# Antibody Fv replacements against a Bdellovibrio Hpt domain-containing protein

Target, an Hpt domain-containing protein from Bdellovibrio sp.: MSEKIDIPLDARLKYVERRKQDLADCRTAISKLDFKCLERVGHQIKGNATTFGFDELSTIAIEMENQALKKDVEKLKTTLKKFETYLARLK

Starting Fv: VH: EVQLVESGGGLVQPGGSLRLSCAASGYSIDDYNTHWVRQAPGKGLEWVGMIIAQEDFTRFNPNFKDRFTISADTSKNTAYLQMNSLRAEDTAVYYCATSAGYGGEFDYWGQGTLVTVSS VL: DIQMTQSPSSLSASVGDRVTITCKSSQSVYYSSFKKDFLAWYQQKPGKAPKLLIYWADKLQSGVPSRFSGSGSGTDFTLTISSLQPEDFATYYCQQTVTNNPTFGQGTKVEIK

Co-folded model of the target and the binder:
Amino acid sequence: MSEKIDIPLDARLKYVERRKQDLADCRTAISKLDFKCLERVGHQIKGNATTFGFDELSTIAIEMENQALKKDVEKLKTTLKKFETYLARLK
Amino acid sequence: EVQLVESGGGLVQPGGSLRLSCAASGYSIDDYNTHWVRQAPGKGLEWVGMIIAQEDFTRFNPNFKDRFTISADTSKNTAYLQMNSLRAEDTAVYYCATSAGYGGEFDYWGQGTLVTVSS
Amino acid sequence: DIQMTQSPSSLSASVGDRVTITCKSSQSVYYSSFKKDFLAWYQQKPGKAPKLLIYWADKLQSGVPSRFSGSGSGTDFTLTISSLQPEDFATYYCQQTVTNNPTFGQGTKVEIK
């Protein structure tokens, strides 16, 4: 029995809305080659997504953080698409 | 260099209140989850609760949620543990600790602050 | 809640000994999404804060000596110190973090014989 997905609906919805803003910020960051922003956002989501029951988002964030450290623009574009697709499924 | 420093411990009477602080340096409290853990003299470790400061989200060990609250002030890079209706069994060293991995392990710890609840 | 039970509660050993501490959880601590056991080990010396040694049951934390190792899965876990050093006399705690109430074992005190 996992208690990590027993989150009040309003807290879950607020979390998702903040992640949509993060996606927008990450798109801006990649266009400016601001890898530190991508790294920071990836680090934050990696640490908190499982608490809100978003395990796949944590996996996406791990990829993004690692790819930002390597400055791998093409993989980052692919990972941001995964991020967008995942968030769209949550609506 | 990650550092956490707890403060605010001391002697308090039963039924009293006390606020503990966990001041972080070398990182932003928005980047890590912050936990409170206590240890009664000669006893083991007990998780009290946590905050995800970025999300203003808290969780508690069920034994404490009615008497204790956790908050954060990101402008001061500090988390707080507010303890109310204190009892003798709340006497302990109180630690703050961080987690950042998806597995939730506590990777950095402060040195603790002693709370003594005594008549 | 998941209860964590350590064995033994205390032990006496000499420098150079191989030391084994076990931790048993009342329910599985395996997290299927990441295919990892969310089981950590901490070392605590008198008057000091705990220090993370092992996470994910068998992953050594950076800066921890290689004589420390973790093993096990599901509900049964082991911390091993392959050759005990003077600085290893301490109390050791396991912890599960798979649930919303991360719980610790009661501790195992390792003393000098």

Binder residues carry H: (heavy) or L: (light); target residues have no prefix. Numbering runs sequentially along each chain.

The site is mostly helical, including Tyr15, Arg18, Arg19 and a stretch from Arg40 to Ile62, with an N-terminal loop alongside. All structures and binding changes here are computed predictions, unconfirmed by measurement. Each trial edits the best design so far, called the parent.

## H:Arg59Asp, H:Tyr102His, L:Tyr31Thr

H:Arg59 grazes Asp6, Ile7 and Thr51, H:Tyr102 rests on Ile62, and L:Tyr31 hydrogen-bonds to Asp55. This variant is predicted to bind far worse, and the parent stays. The new residues make little contact, and L:Ser33 also loses its Asp55 bond. Leaving that carboxylate without these donors may contribute, though the replacements cannot be separated.

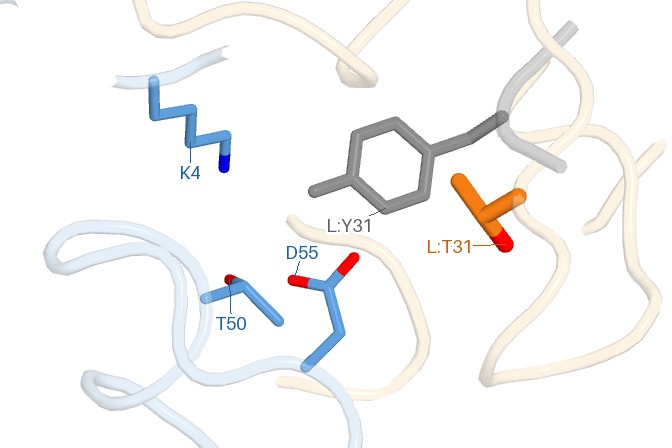
L:Tyr31Thr, with the old side chain gray, the new one orange, and target residues Lys4, Thr50 and Asp55 blue. Throughout, dashed lines are the polar contacts of just the one model drawn; the text follows the consensus of the predictions, so the two can differ.

## H:Ala100Val

H:Ala100, in CDR-H3, lightly touches His43, Lys46 and Gly47. The predicted call is worse binding, so the parent stays. Valine adds no contact of its own, while the bonds from H:Asp31 to His43 and L:Asn100 to Glu3 disappear. In these surroundings, its branch may nudge the loops aside.

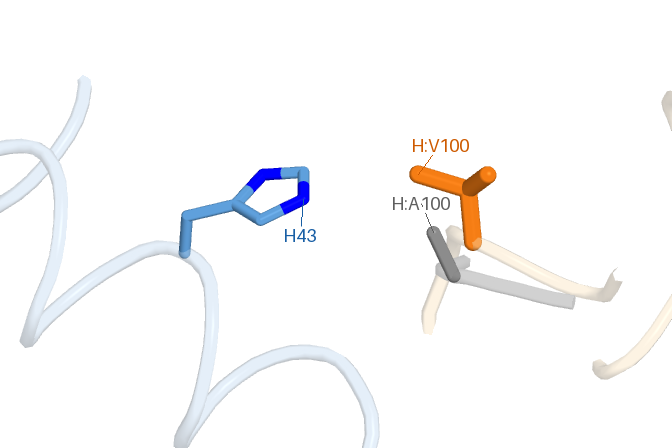
H:Ala100Val beside target His43.

## H:Asp31Gln, H:Tyr102Lys, L:Ser33Ala

H:Asp31 hydrogen-bonds to Gln44 and, through its backbone, His43. H:Tyr102 meets Ile62, and L:Ser33 bonds to Asp55. Relative to the parent, the variant is predicted to bind far worse and is dropped. It cannot be placed reliably on the target, so its contacts are unknown, although alanine lacks the hydroxyl that served Asp55.

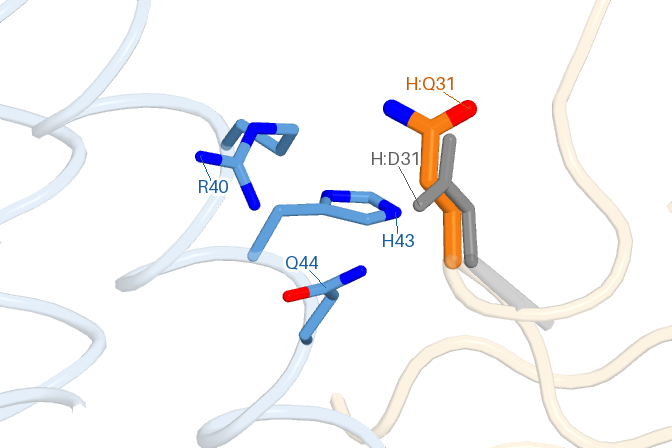
H:Asp31Gln with target Arg40, His43 and Gln44.

## H:Arg59Asp, H:Tyr102Lys, L:Thr99Ile

H:Arg59 lies near Asp6, H:Tyr102 contacts Ile62, and L:Thr99 skims the target's N-terminus. The set is expected to be highly detrimental to binding and is discarded. No dependable complex emerges. Repulsion is one possibility, with aspartate introduced near Asp6 and lysine near Lys46.

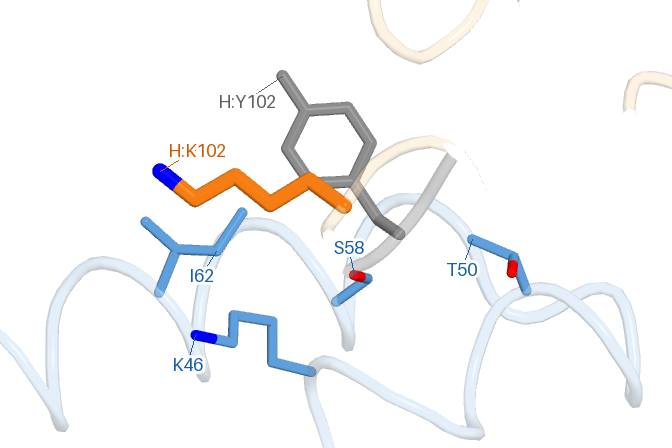
H:Tyr102Lys laid onto the parent's pose, with target Lys46, Thr50, Ser58 and Ile62.

## L:Phe34Leu

L:Phe34, in CDR-L1, lies against Thr50 and Asp55. With this replacement, the binder is predicted to bind much less strongly, so phenylalanine stays. The variant's placement is uncertain. Since leucine is also hydrophobic, the ring's size or flat shape probably matters.

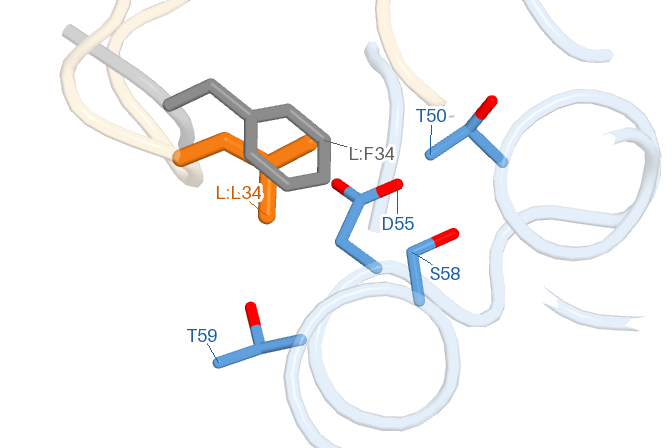
L:Phe34Leu with target Thr50, Asp55, Ser58 and Thr59.

## L:Thr97Glu

The backbone of L:Thr97, in CDR-L3, hydrogen-bonds to Lys4. Modelling suggests that glutamate greatly hinders recognition, and it is not kept. It holds no stable target contact, and new heavy-chain contacts do not compensate. Threonine may support the loop shape that presents the backbone to Lys4.

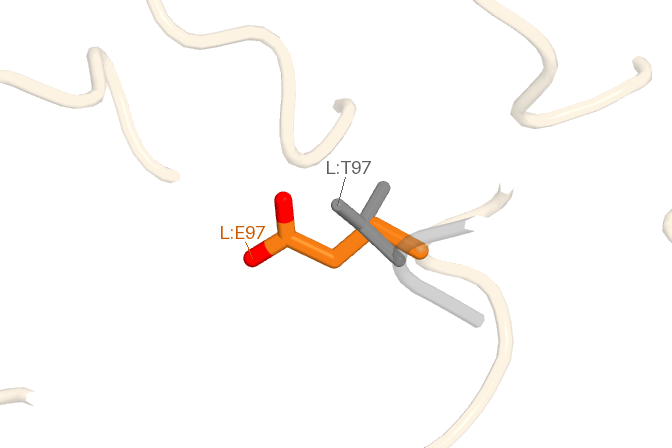
L:Thr97Glu, with no target residue close enough to draw.

## H:Asn33Ile, L:Tyr31Ile, L:Ser33Asn

H:Asn33 hydrogen-bonds to the Gly47 backbone, while L:Tyr31 and L:Ser33 bond to Asp55. Here the prediction is far worse binding, leaving the parent unchanged. Both isoleucines make only glancing contact, and L:Asn33 touches Asp55 without bonding. The lost hydrogen bonds plausibly explain the combined cost.

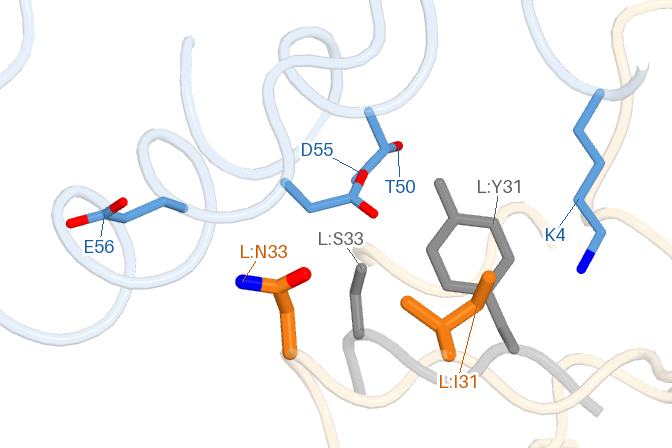
L:Tyr31Ile and L:Ser33Asn with target Lys4, Thr50, Asp55 and Glu56.

## H:Tyr102Pro

H:Tyr102 reaches from CDR-H3 to Ile62. The computed call is better binding, and this becomes the parent. Proline sits against Lys46 instead, and H:Asp31 gains contact with Arg40. Proline's constrained backbone may settle the loop against the helix. Histidine and lysine offer no such constraint, but neither is tested alone.

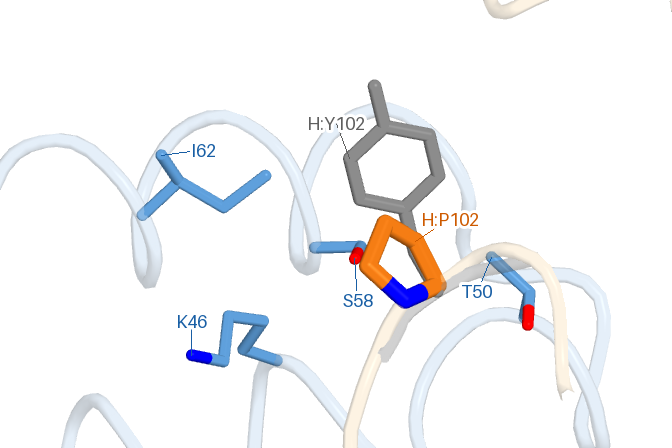
H:Tyr102Pro with target Lys46, Thr50, Ser58 and Ile62.

## H:Asp30Tyr, H:Phe57Ile, H:Pro102Ala

H:Asp30 brushes Arg40 and Gln44, H:Phe57 nestles among Ile7, Thr51 and Phe52, and H:Pro102 meets Lys46. Relative to the parent, predicted binding is far worse, and the set is dropped. No trustworthy arrangement is available to explain this. Losing aromatic packing or proline's rigidity could contribute.

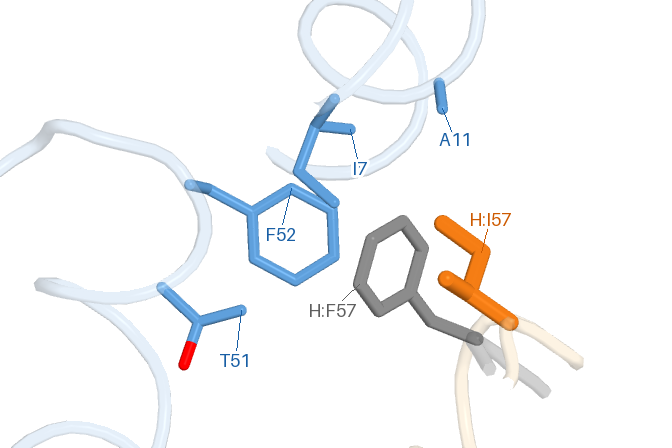
H:Phe57Ile with target Ile7, Ala11, Thr51 and Phe52.

## H:Ala100Val alongside H:Pro102

H:Ala100 still grazes His43, Lys46 and Gly47. Valine is predicted to be detrimental to binding in this parent too, so alanine stays. Its contacts remain marginal, and H:Asp31 loses its packing against Arg40. Again, the added bulk seems to disturb CDR-H1 without gaining anything.

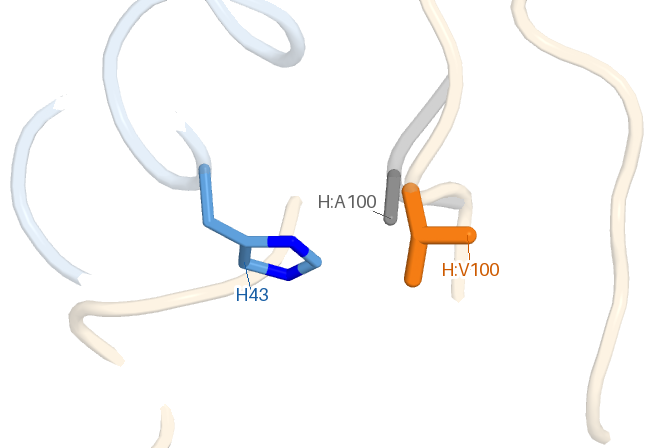
H:Ala100Val with target His43.

## H:Tyr32Asn, H:Gln54Thr, H:Ala100Val

H:Tyr32 and H:Ala100 only skim His43, while H:Gln54 hydrogen-bonds to Gln44 and Asn48. Edited this way, the binder is expected to bind more strongly, and all three replacements carry forward.

H:Asn32 bonds to His43, H:Val100 now presses against it, and the H:Asp30 backbone bonds to Gln44. H:Thr54 gives up glutamine's bonds. The smaller residue at H:32 may make room for valine. Since valine alone lowers predicted binding, the gain needs at least one companion replacement.

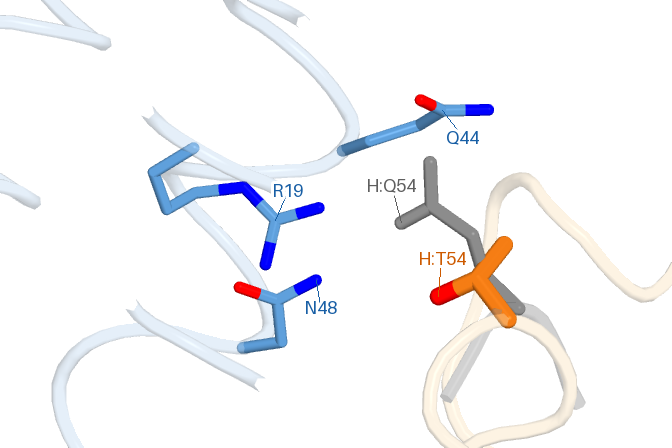
H:Gln54Thr with target Arg19, Gln44 and Asn48.

## H:Asp30Asn, L:Ser33Arg, L:Val98Glu

The H:Asp30 backbone bonds to Gln44, L:Ser33 bonds to Asp55, and L:Val98 brushes Lys4. Modelling suggests that the set hinders recognition, so the parent stays. H:Asn30 keeps the backbone bond, but L:Arg33 merely touches Asp55 and L:Glu98 grazes Ser2. H:Asp31 also loses a salt bridge to Arg40. The new charges find no partners, probably leaving these losses uncompensated.

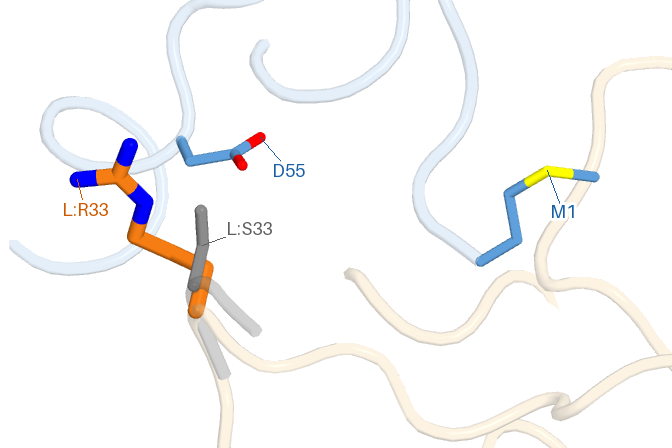
L:Ser33Arg with target Met1 and Asp55.

## H:Ser28Asp, H:Gly103Ser, L:Asn101Asp

H:Ser28 just reaches Arg40, while H:Gly103 and L:Asn101 have no lasting target contact. This variant is predicted to bind better and becomes the parent.

H:Asp28 forms a salt bridge with Arg40, and H:Ser103 stays off the target. L:Asp101 sits near the like-charged Asp6, yet H:Arg59 gains a salt bridge to that residue. H:Val100 loosens from His43. The new charge pairs may outweigh these costs, but no single replacement can be credited.

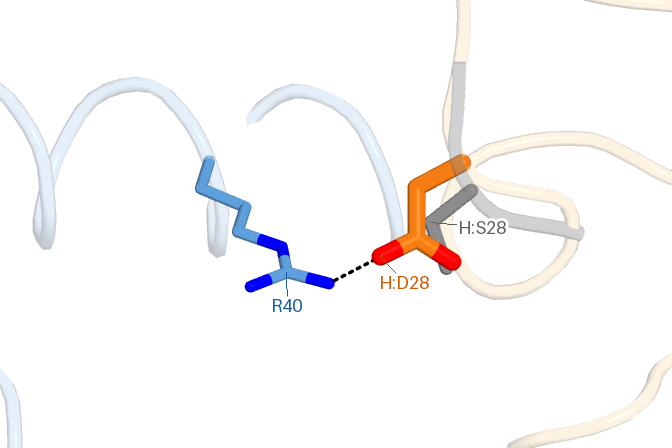
H:Ser28Asp with target Arg40.

## H:Asp31Tyr, H:Val100Leu, L:Val98Leu

H:Asp31 pairs with Arg40 and hydrogen-bonds to His43 and Gln44. H:Val100 lightly touches His43, Lys46 and Gly47, and L:Val98 skims Glu3 and Lys4. The predicted call is far worse binding, and the parent stays.

H:Tyr31 leans on Gln44 and bonds to Asn48 through its backbone, H:Leu100 remains marginal, and L:Leu98 meets Glu3. Both Arg40 salt bridges vanish, as do the bonds from H:Asp30 and H:Asn32, suggesting that CDR-H1 is displaced.

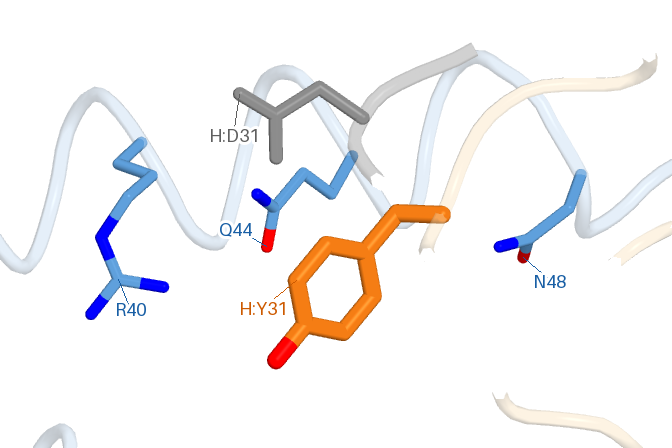
H:Asp31Tyr, with the parent laid onto the new pose, beside target Arg40, Gln44 and Asn48.

## H:Asp28Val, H:Thr54Ile, H:Glu55Lys

H:Asp28 pairs with Arg40, and H:Thr54 grazes Arg18, Gln44 and Asn48. H:Glu55 forms salt bridges with Arg18 and Arg19 while lying against Tyr15 and Phe52. Relative to the parent, the variant is expected to bind far worse and is dropped. Its position is unresolved, but removing acids and adding lysine opposite arginines is probably unfavorable.

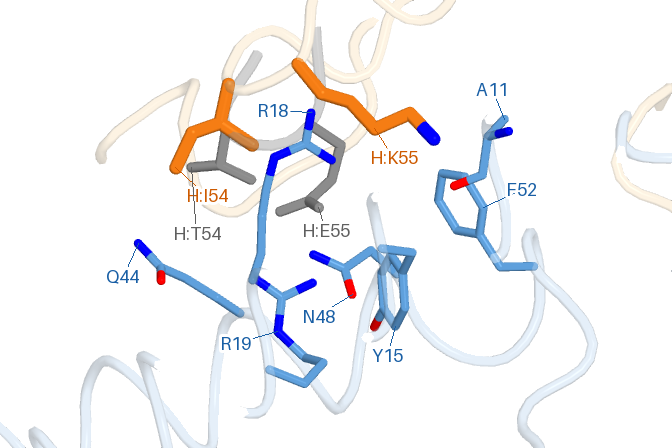
H:Glu55Lys and H:Thr54Ile laid onto the parent's pose, with target residues including Tyr15, Arg18, Arg19 and Phe52.

## Final design and what the predictions favor

The best design carries H:Ser28Asp, H:Tyr32Asn, H:Gln54Thr, H:Ala100Val, H:Tyr102Pro, H:Gly103Ser and L:Asn101Asp. It is predicted to bind far better than the start, with a confidently modelled interface.

Final Fv: VH: EVQLVESGGGLVQPGGSLRLSCAASGYDIDDNNTHWVRQAPGKGLEWVGMIIATEDFTRFNPNFKDRFTISADTSKNTAYLQMNSLRAEDTAVYYCATSVGPSGEFDYWGQGTLVTVSS VL: DIQMTQSPSSLSASVGDRVTITCKSSQSVYYSSFKKDFLAWYQQKPGKAPKLLIYWADKLQSGVPSRFSGSGSGTDFTLTISSLQPEDFATYYCQQTVTNDPTFGQGTKVEIK

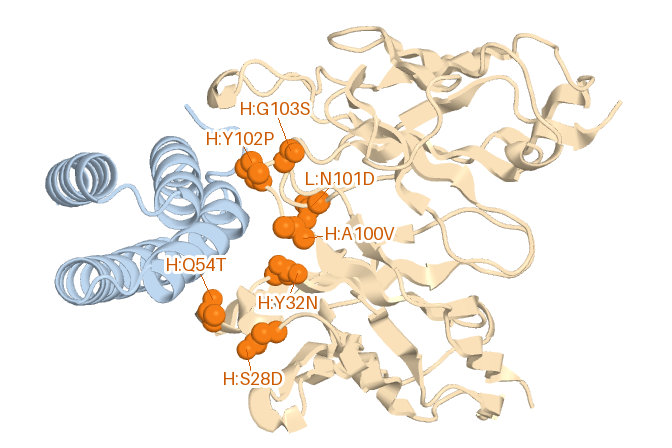
The final complex, with the target pale blue, the binder pale orange, and side chains that differ from the start as orange spheres.

The predictions favor acids facing the target's arginines: H:Asp28 and H:Asp31 at Arg40, and H:Glu55 at Arg18 and Arg19. H:Arg59 complements Asp6. Compact polar side chains at H:32 and H:33 suit His43 and the Gly47 backbone, while the hydroxyls of L:Tyr31 and L:Ser33 suit Asp55.

For packing, they favor hydrophobic H:Ile52 and H:Phe57 over Thr51 and Phe52, an aromatic ring at L:34 against Thr50, and proline at H:102 against Lys46. Of these preferences, only the last two rest on single replacements.

They argue against leucine at L:34, glutamate at L:97, valine at H:100 without accompanying changes, and combinations that strip the partners from Asp55 or the target's arginines.